# Redesigning a minibinder for MinC, step by step

The target was the septum site-determining protein MinC, from Bacillota.

Target sequence: MLSANEGETSAGISQGAIPSGTRAQPGKDNHTFLVCRTVRSGQVIKYPGNVVVMGDVHPGGEVVATGHVIIMGTLKGVVHAGAEGNEKAVVLAFHLQPTQLRIAGYIGRAPDDGDNTGTGGPEMARVQDDTVVIEKYQPGNEKRWLTQS

Starting minibinder: MSYFEFLINAFELLIEEALKKKKDKKELKEILEKFEKIFEYFGKREDSEDYPEFSYALYKYRKIINQ

Modelled complex:
Amino acid sequence: MLSANEGETSAGISQGAIPSGTRAQPGKDNHTFLVCRTVRSGQVIKYPGNVVVMGDVHPGGEVVATGHVIIMGTLKGVVHAGAEGNEKAVVLAFHLQPTQLRIAGYIGRAPDDGDNTGTGGPEMARVQDDTVVIEKYQPGNEKRWLTQS
Amino acid sequence: MSYFEFLINAFELLIEEALKKKKDKKELKEILEKFEKIFEYFGKREDSEDYPEFSYALYKYRKIINQ
């Protein structure tokens, strides 16, 4: 069961993958958390800010951020951006193939059948009209969603 | 889009958001330090055709920090 396990999401603070400082400070000095490794099955990253993963998120791995989530590799696990209700949060991945994707209170739909399963380049998920939409990441256009609210 | 182009643009997203929120220079500097270390690591492989893109990105962001 990959949907946000039974309401206990912080279990398994990742062994060997979790950087320290998970509750150390209010998030002012740590607005973006850089994780320089792959998030493996059973590992959970939770951070009050943005999370950037320099690696993959395997099935069974989970990333929860109150801001944006950026995966510099392949996202196959569970991700939740804007976890405190920030509907302007986005998920970026070099290859977007998540088990479950959530932004704020909205859950992303299953990708279209036969769609680009990690071969069409980076993709972005964002909320538009109370729905999670996934689209090709186009440099130079991303600023429009940041400013047009 | 190449992996390095994606890295640069993802970094730019975070920078632009930090600037819009009028965050302290400390947070902006911290973000840029993290990405500068990443660029330095990949710069050791700058035989690739993406090196001018790295060089320009570093130059641009360093100007932002120093202003």
């Amino acid at each position: 069961m990959l949907s946000a396990n039974e309401g206990e999401t912080s279990a398994g603070i990742s062994q060997g993958a979790i950087p320290s400082g998970t509750r150390a400070q209010p998030g002012k000095d740590n607005h973006t958390f850089l994780v320089c490794r792959t998030v493996r099955s059973g590992q959970v990253i939770k951070y009050p800010g943005n999370v950037v993963v320099m690696g993959d998120v395997h099935p069974g791995g989970e990333v929860v951020a109150t801001g944006h989530v950026i995966i510099m590799g392949t996202l196959k696990g569970v991700v939740h951006a804007g976890a405190e209700g920030n509907e302007k949060a986005v998920v970026l991945a070099f290859h977007l193939q998540p088990t479950q994707l959530r932004i704020a209170g909205y859950i992303g739909r299953a990708p279209d059948d036969g769609d680009n399963t990690g071969t069409g380049g980076p993709e972005m998920a964002r909320v538009q009209d109370d729905t999670v939409v996934i689209e090709k990441y186009q440099p130079g256009n991303e600023k429009r969603w940041l400013t047009q609210s | 889009m190449s992996y390095f182009e994606f890295l640069i643009n993802a970094f730019e997203l975070l920078i632009e958001e930090a600037l819009k929120k009028k965050k302290d220079k400390k947070e902006l500097k911290e973000i840029l330090e993290k990405f500068e270390k990443i660029f330095e690591y990949f710069g050791k492989r700058e035989d690739s055709e993406d090196y001018p893109e790295f060089s320009y990105a570093l130059y641009k962001y360093r100007k932002i920090i120093n202003q």

All structures and changes in binding described here were predicted by computer, and none was measured in the lab.

## Step 1: K34Q

The binder substitution K34Q left predicted affinity about where it was. On the binder's second helix, K34 had hydrogen-bonded to the backbone of MinC T32 and rested against MinC L34. Glutamine, also a hydrogen-bond donor, kept that bond but leaned on T32 instead. The binder shifted, its E30 gaining a hydrogen bond to MinC H31 as its E27 lost touch with that residue. The trade appeared even, and the starting design remained the reference, the best design so far.

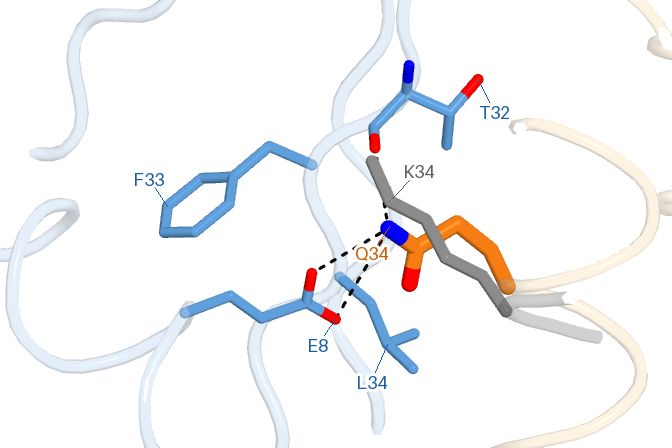
K34Q near MinC E8, T32, F33 and L34, with the old side chain in gray, the new one in orange and target residues in blue. Each close-up shows one of several predicted models, with close polar atoms joined by dashes; the text goes by what most predictions agree on, which may be fewer bonds.

## Step 2: K23H

K23H was predicted to be harmless, though no help. In the loop after the binder's first helix, lysine had only grazed MinC H31, and histidine found no lasting partner. Binder I8 picked up a contact with MinC W145, without evident benefit. The reference stayed the same.

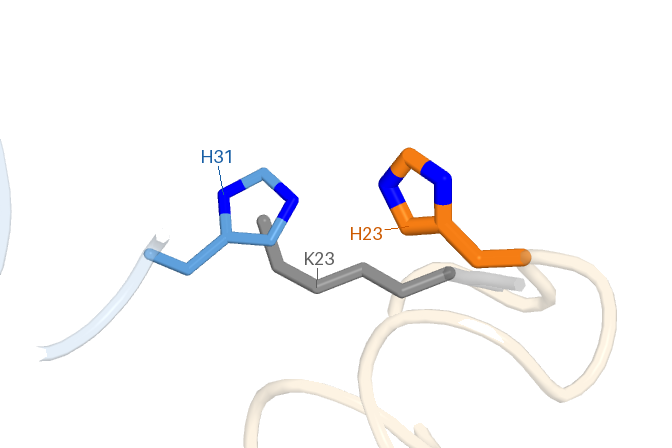
K23H beside MinC H31.

## Step 3: N9M/E30N

The calculation was indifferent to N9M/E30N. On the first helix, binder N9 had lain against MinC Y137 and P139, hydrogen-bonding to Y137 through its own backbone. Such a bond needs no particular side chain, and methionine kept all of this while also reaching MinC Q138. On the second helix, binder position 30 exchanged faint contacts with MinC D29 and N30 for an equally faint one with T32. The pair was set aside.

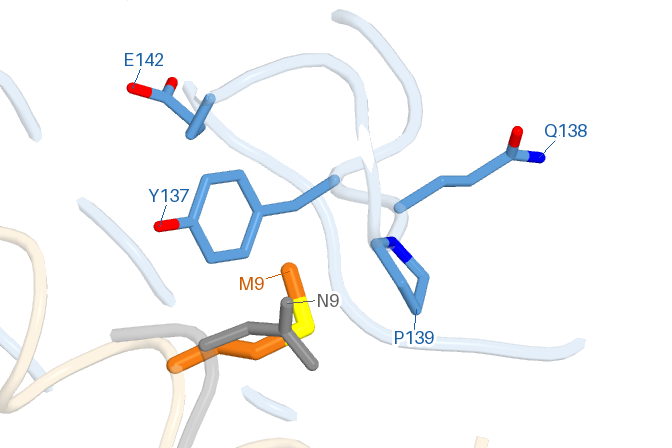
N9M with MinC Y137, Q138, P139 and E142.

## Step 4: A10S/K23A

With A10S/K23A, predicted affinity increased. Serine, only a little larger than alanine, kept the first helix's contact with MinC I70. In the binder's loop, A23 settled against MinC N30, where lysine had merely brushed H31. The binder also moved, and its E30 formed a hydrogen bond to MinC H31.

Removing the long lysine may have let the loop sit closer, but neither substitution was tested alone, so the credit could not be divided. This design became the reference.

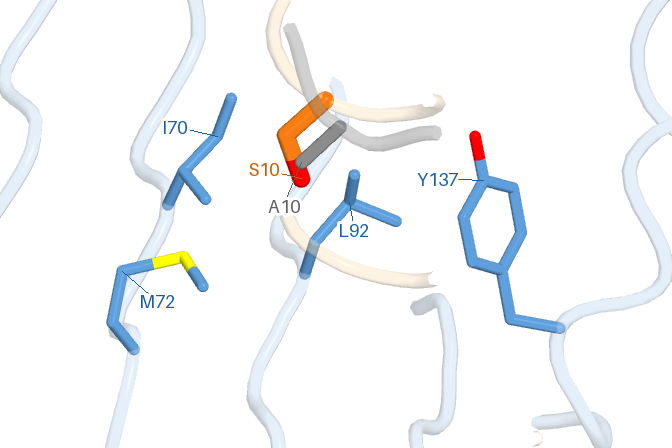
A10S among MinC I70, M72, L92 and Y137.

## Step 5: L14I

L14I was disfavored by the calculation. From the first helix, leucine had nestled against MinC N50, H68 and I70. Isoleucine kept I70 but exchanged the others for T32, and binder E30 lost its bond to MinC H31. These side chains are similarly hydrophobic, but isoleucine branches nearer the backbone, which suggested that shape mattered here. L14 was retained.

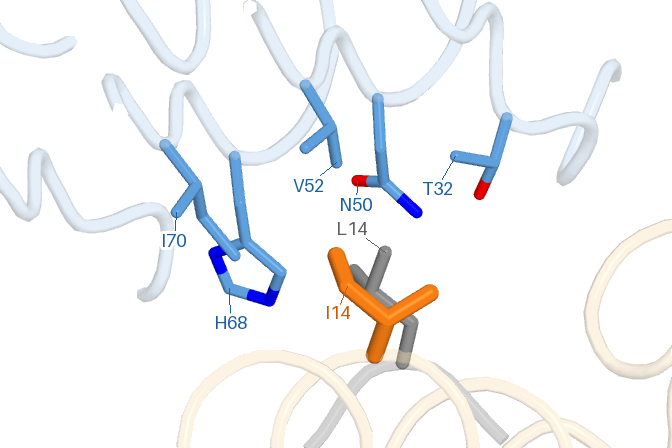
L14I with MinC T32, N50, V52, H68 and I70.

## Step 6: K20E/K34F

The pair K20E/K34F was predicted to be harmful. Late in the first helix, binder K20 had hydrogen-bonded to the backbone of MinC T147. Glutamate, which cannot donate such a bond, only skimmed L146 and T147, and binder L13 also lost contact with MinC L146. Binder F34 kept the contact with MinC L34 and added V52. The losses near the target's tail may have outweighed that extra packing, although either substitution could have been responsible. Neither was kept.

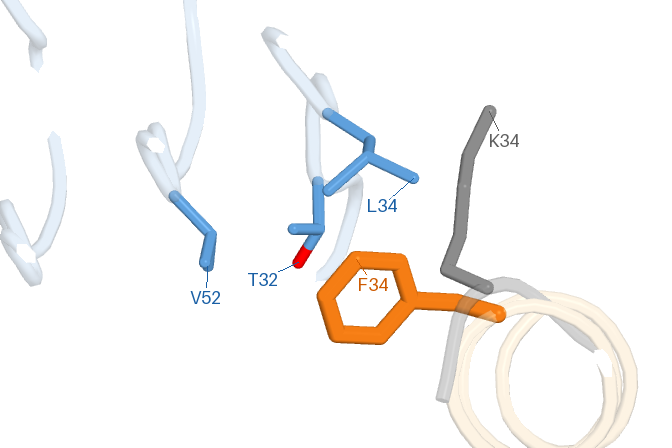
K34F next to MinC T32, L34 and V52.

## Step 7: F6L/E12D

Predicted affinity decreased sharply with F6L/E12D, both on the first helix. Binder F6 had occupied a largely hydrophobic pocket formed by MinC M72, L92, A93, F94, P122 and Y137, while binder E12 made a salt bridge with MinC K143. The variant could not be placed reliably on the target, so its contacts were unknown. Leucine may have underfilled the pocket, and the shorter aspartate may have fallen short of K143. The reference stood.

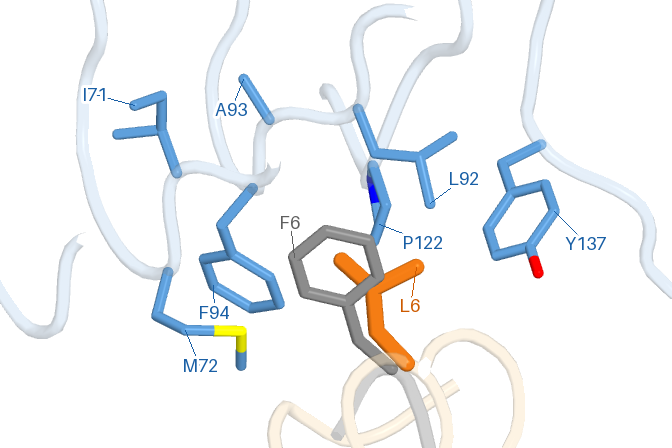
F6L, with the variant laid onto the reference's pose, amid MinC I71, M72, L92, A93, F94, P122 and Y137.

## Step 8: E17K

The calculation disfavored the charge reversal E17K. On the first helix, glutamate had both touched MinC H68 and hydrogen-bonded to it. Lysine still lay against H68 and reached MinC V90, but the bond was gone. A carboxylate can accept a hydrogen bond from histidine, whereas a charged lysine cannot, and the added contact apparently did not compensate. E17 stayed.

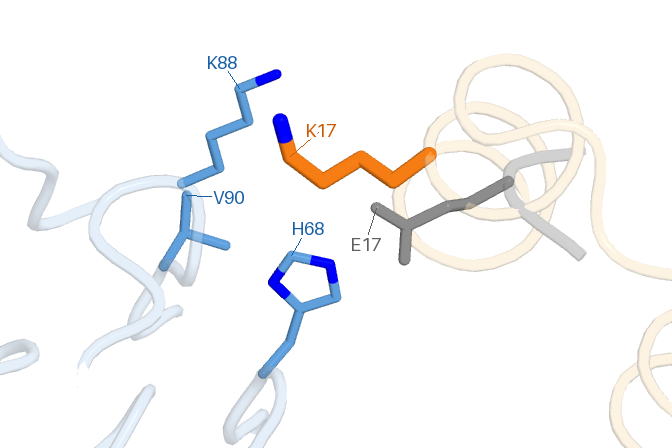
E17K alongside MinC H68, K88 and V90.

## Step 9: E30Q

E30Q made no appreciable difference to predicted affinity. Binder E30 had hydrogen-bonded to MinC H31. Glutamine instead rested against H31 and T32 and bonded to the T32 backbone, a natural partner for an amide. One polar contact seemed to stand in for another, and the reference was unchanged.

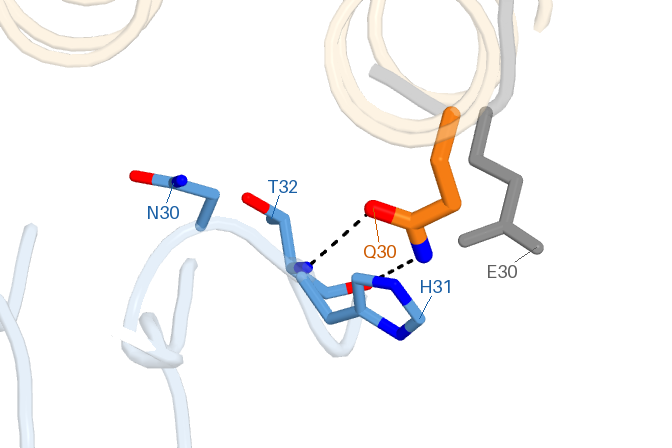
E30Q near MinC N30, H31 and T32.

## Step 10: A23F

A23F was predicted to be very harmful. Like the alanine in the binder's loop, phenylalanine lay against MinC N30, so the contacts did not explain the loss. One possibility was that a bulky ring was hard to accommodate so close to the target's own loop. The reference kept A23.

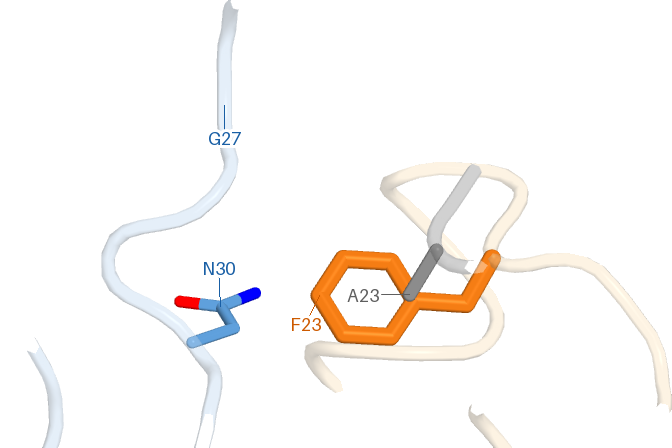
A23F beside MinC G27 and N30.

## Step 11: Y3K/E16K

Introducing Y3K/E16K decreased predicted affinity. Near the start of the first helix, binder Y3 had packed against MinC M72 and F94 and hydrogen-bonded to the M72 backbone. Lysine preserved only the F94 contact. Binder position 16 had no consistent partner before or after, making the loss of tyrosine's ring and hydroxyl the likelier cause, though it was not tested separately. Both substitutions were dropped.

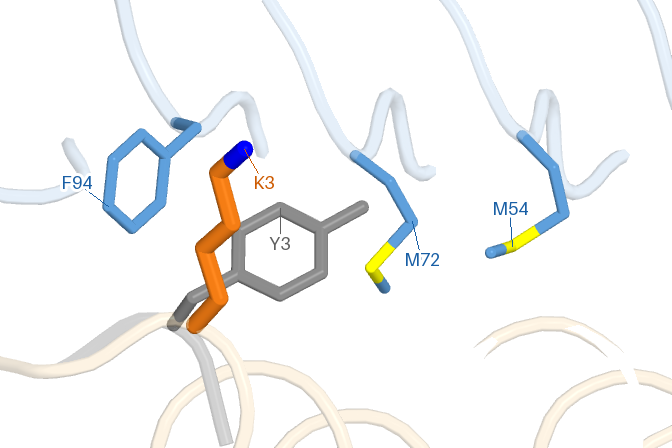
Y3K with MinC M54, M72 and F94.

## Step 12: L14F

L14F was strongly disfavored by the calculation. Leucine had fitted against MinC N50, H68 and I70, but with phenylalanine no dependable bound arrangement emerged. The ring was plausibly too large or rigid for this spot. Together with L14I, this suggested that being hydrophobic was not enough at binder position 14, and leucine stayed.

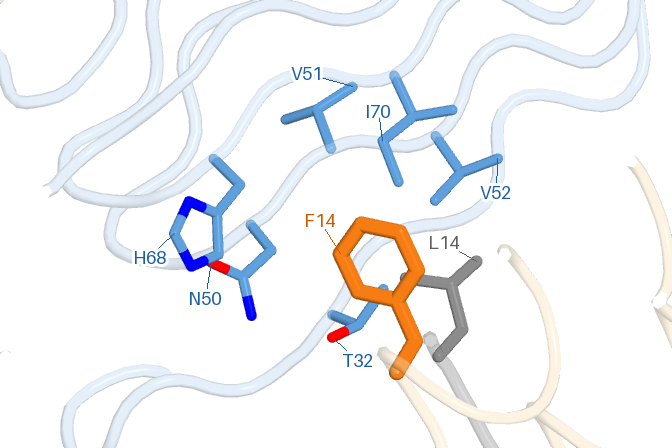
L14F among MinC T32, N50, V51, V52, H68 and I70.

## Step 13: E27F

E27F brought a large decrease in predicted affinity. Early in the second helix, glutamate had touched MinC N30, and phenylalanine spread across N30, H31 and T32. Meanwhile, binder L14 lost contact with MinC H68, and binder E30 lost its hydrogen bond to MinC H31. Pressing a large nonpolar ring into this polar stretch may have disturbed more valuable interactions. E27 was retained.

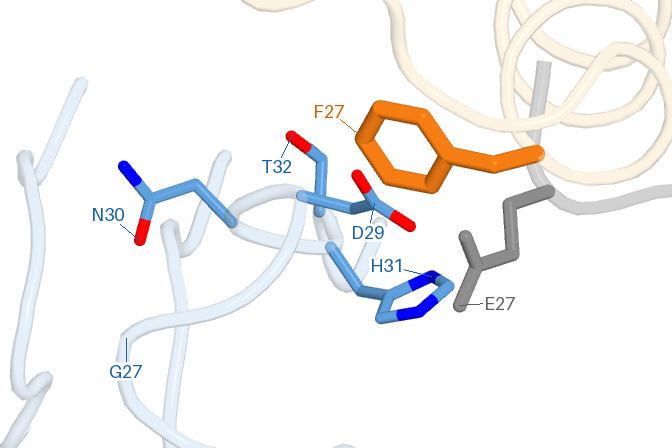
E27F near MinC G27, D29, N30, H31 and T32.

## Step 14: F6Q/K20H

F6Q/K20H was predicted to be severely harmful. It removed both the binder's ring from the pocket around MinC L92, F94 and Y137 and the lysine that had bonded to the backbone of MinC T147. The resulting complex was too uncertain to interpret. Polar glutamine would be expected to suit the pocket poorly, and both variants lacking F6 fared badly, but each carried a second substitution. The reference did not change.

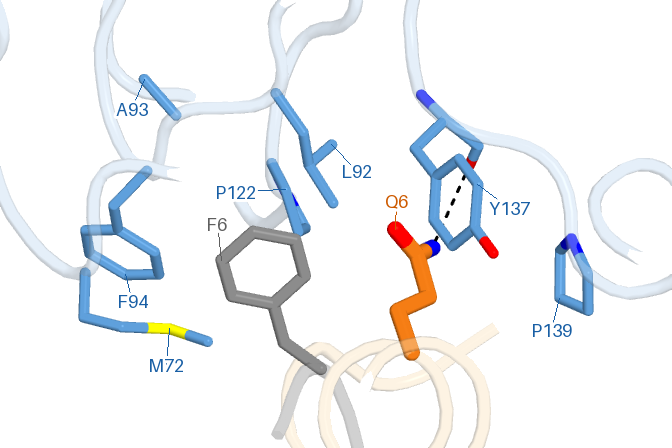
F6Q amid MinC M72, L92, A93, F94, P122, Y137 and P139.

## Step 15: E30N

On its own, E30N was favored by the calculation. The binder gave up glutamate's hydrogen bond to MinC H31, while asparagine rested against H31 and bonded to the backbone of MinC T32. Glutamine had made similar contacts without a gain, so the shorter, less flexible amide may have matched the gap better.

E30N had brought no benefit in step 3, but there it came with N9M and preceded the shift that accompanied A10S/K23A. Its value apparently depended on context. It now joined the reference.

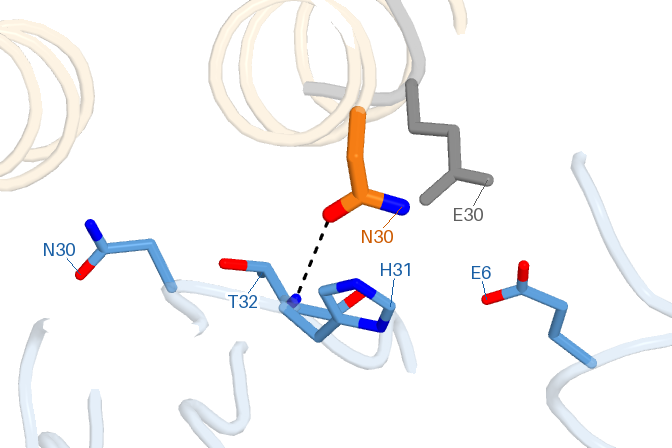
E30N with MinC E6, N30, H31 and T32.

## Step 16: D24S

D24S was predicted to be helpful. Aspartate in the binder's loop had made no persistent contact with the target, whereas serine hydrogen-bonded to MinC D29. Two aspartates tend to repel, but a neutral hydroxyl can donate a bond to a carboxylate, which offered a likely explanation. The reference now carried A10S/K23A/D24S/E30N.

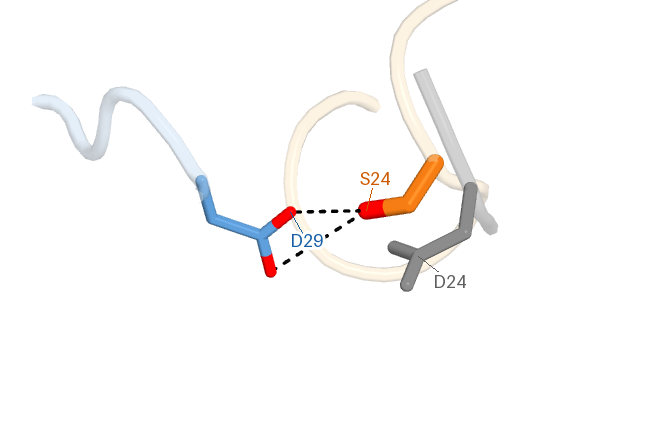
D24S beside MinC D29.

## Step 17: N9L

Predicted affinity decreased with N9L. Leucine kept the binder's backbone hydrogen bond to MinC Y137 and still leaned on that residue, but it lost asparagine's contact with MinC P139. Binder E12 also ended up near MinC E142, bringing negative charges together. Either effect could have contributed, and N9 stayed in the reference.

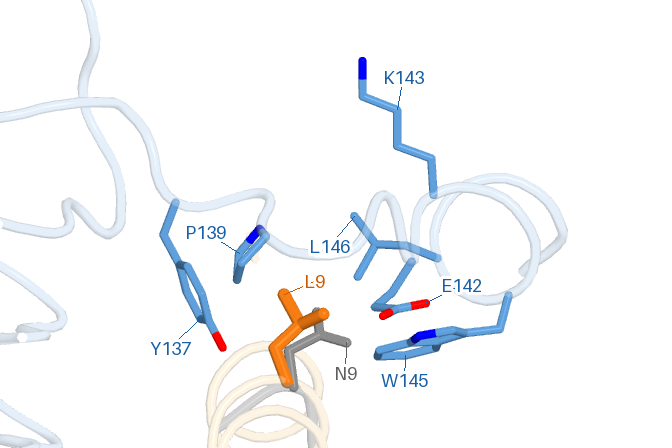
N9L near MinC Y137, P139, E142, K143, W145 and L146.

## Step 18: K20R

The calculation neither favored nor disfavored K20R. In the current reference, binder K20 no longer had a stable partner. The longer arginine bonded to the backbone of MinC L146 and touched T147. Elsewhere, binder L13 gained a contact with MinC E142, while binder K34 lost one with MinC T32. The new contacts gave no net advantage, perhaps because the target's tail was flexible, and the substitution was not adopted.

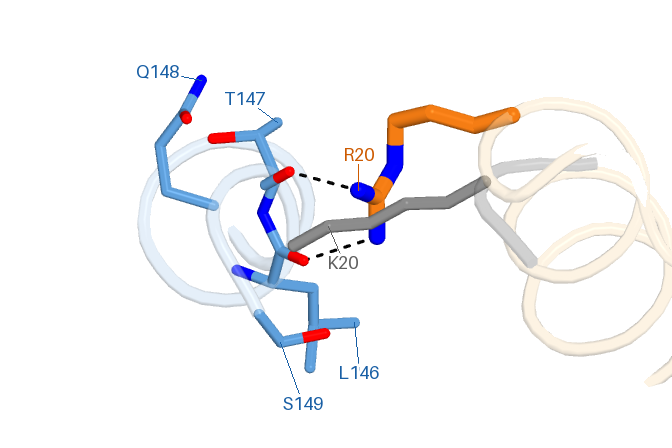
K20R alongside MinC L146, T147, Q148 and S149.

## Step 19: N9D/E17V

N9D/E17V was predicted to be harmful. Aspartate, close to asparagine in shape, preserved the contacts with MinC Y137 and P139, including the backbone bond. Valine, short and nonpolar, lost glutamate's hydrogen bond to MinC H68 and only brushed H68 and S149. Other contacts rearranged too, with binder L7 reaching MinC M54 and binder F35 leaving MinC V52. The missing H68 bond echoed E17K, though the added charge at position 9 could also have mattered. The pair was not kept.

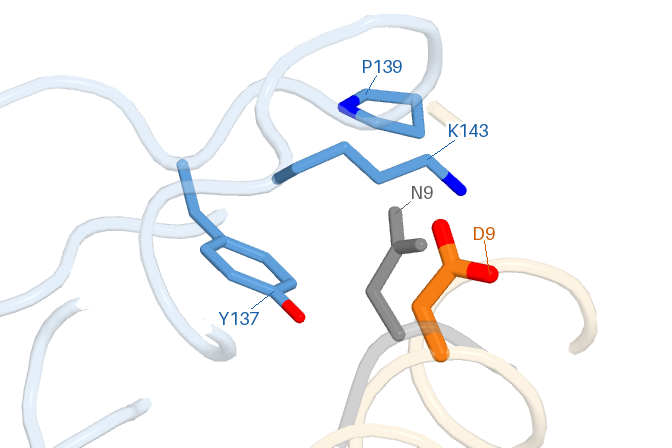
N9D with MinC Y137, P139 and K143.

## The final design

The best design overall carried A10S/K23A/D24S/E30N. The calculation favored it strongly over the starting design, and its interface was predicted with confidence.

Final sequence: MSYFEFLINSFELLIEEALKKKASKKELKNILEKFEKIFEYFGKREDSEDYPEFSYALYKYRKIINQ

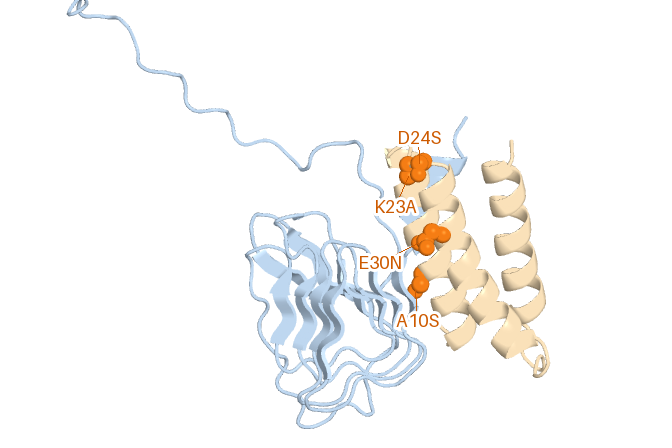
The whole final complex, with MinC in pale blue, the binder in pale orange and side chains that differ from the start as orange spheres.

## What MinC wants from a binder

The predictions favored a first helix that fitted closely against MinC's hydrophobic surface. Binder F6 placed an aromatic ring in the pocket around MinC L92, F94 and Y137, while binder Y3 combined ring packing with a bond to the backbone of MinC M72. Both looked important, although they were replaced only in paired substitutions. Single substitutions supported leucine at binder position 14, against MinC H68 and I70, and glutamate at 17, bonded to H68. A small residue suited binder position 10, and asparagine at 9 maintained contact with MinC Y137 and P139. On the second helix, binder K34, F35, I38 and F42 covered the patch formed by MinC L34, V52 and M54.

Opposite MinC's polar stretch from D29 to T32, the predictions favored compact, uncharged binder residues: alanine at 23, adopted together with S10, serine at 24 to bond with D29, and asparagine at 30 to bond with the T32 backbone.

They argued against bulky rings at binder positions 14, 23 and 27, isoleucine at 14, leucine at 9, and giving up the aromatic side chains at 3 and 6 or the hydrogen bond at 17. In these calculations, touching more of MinC seemed to count for less than matching its local shape and hydrogen-bonding groups.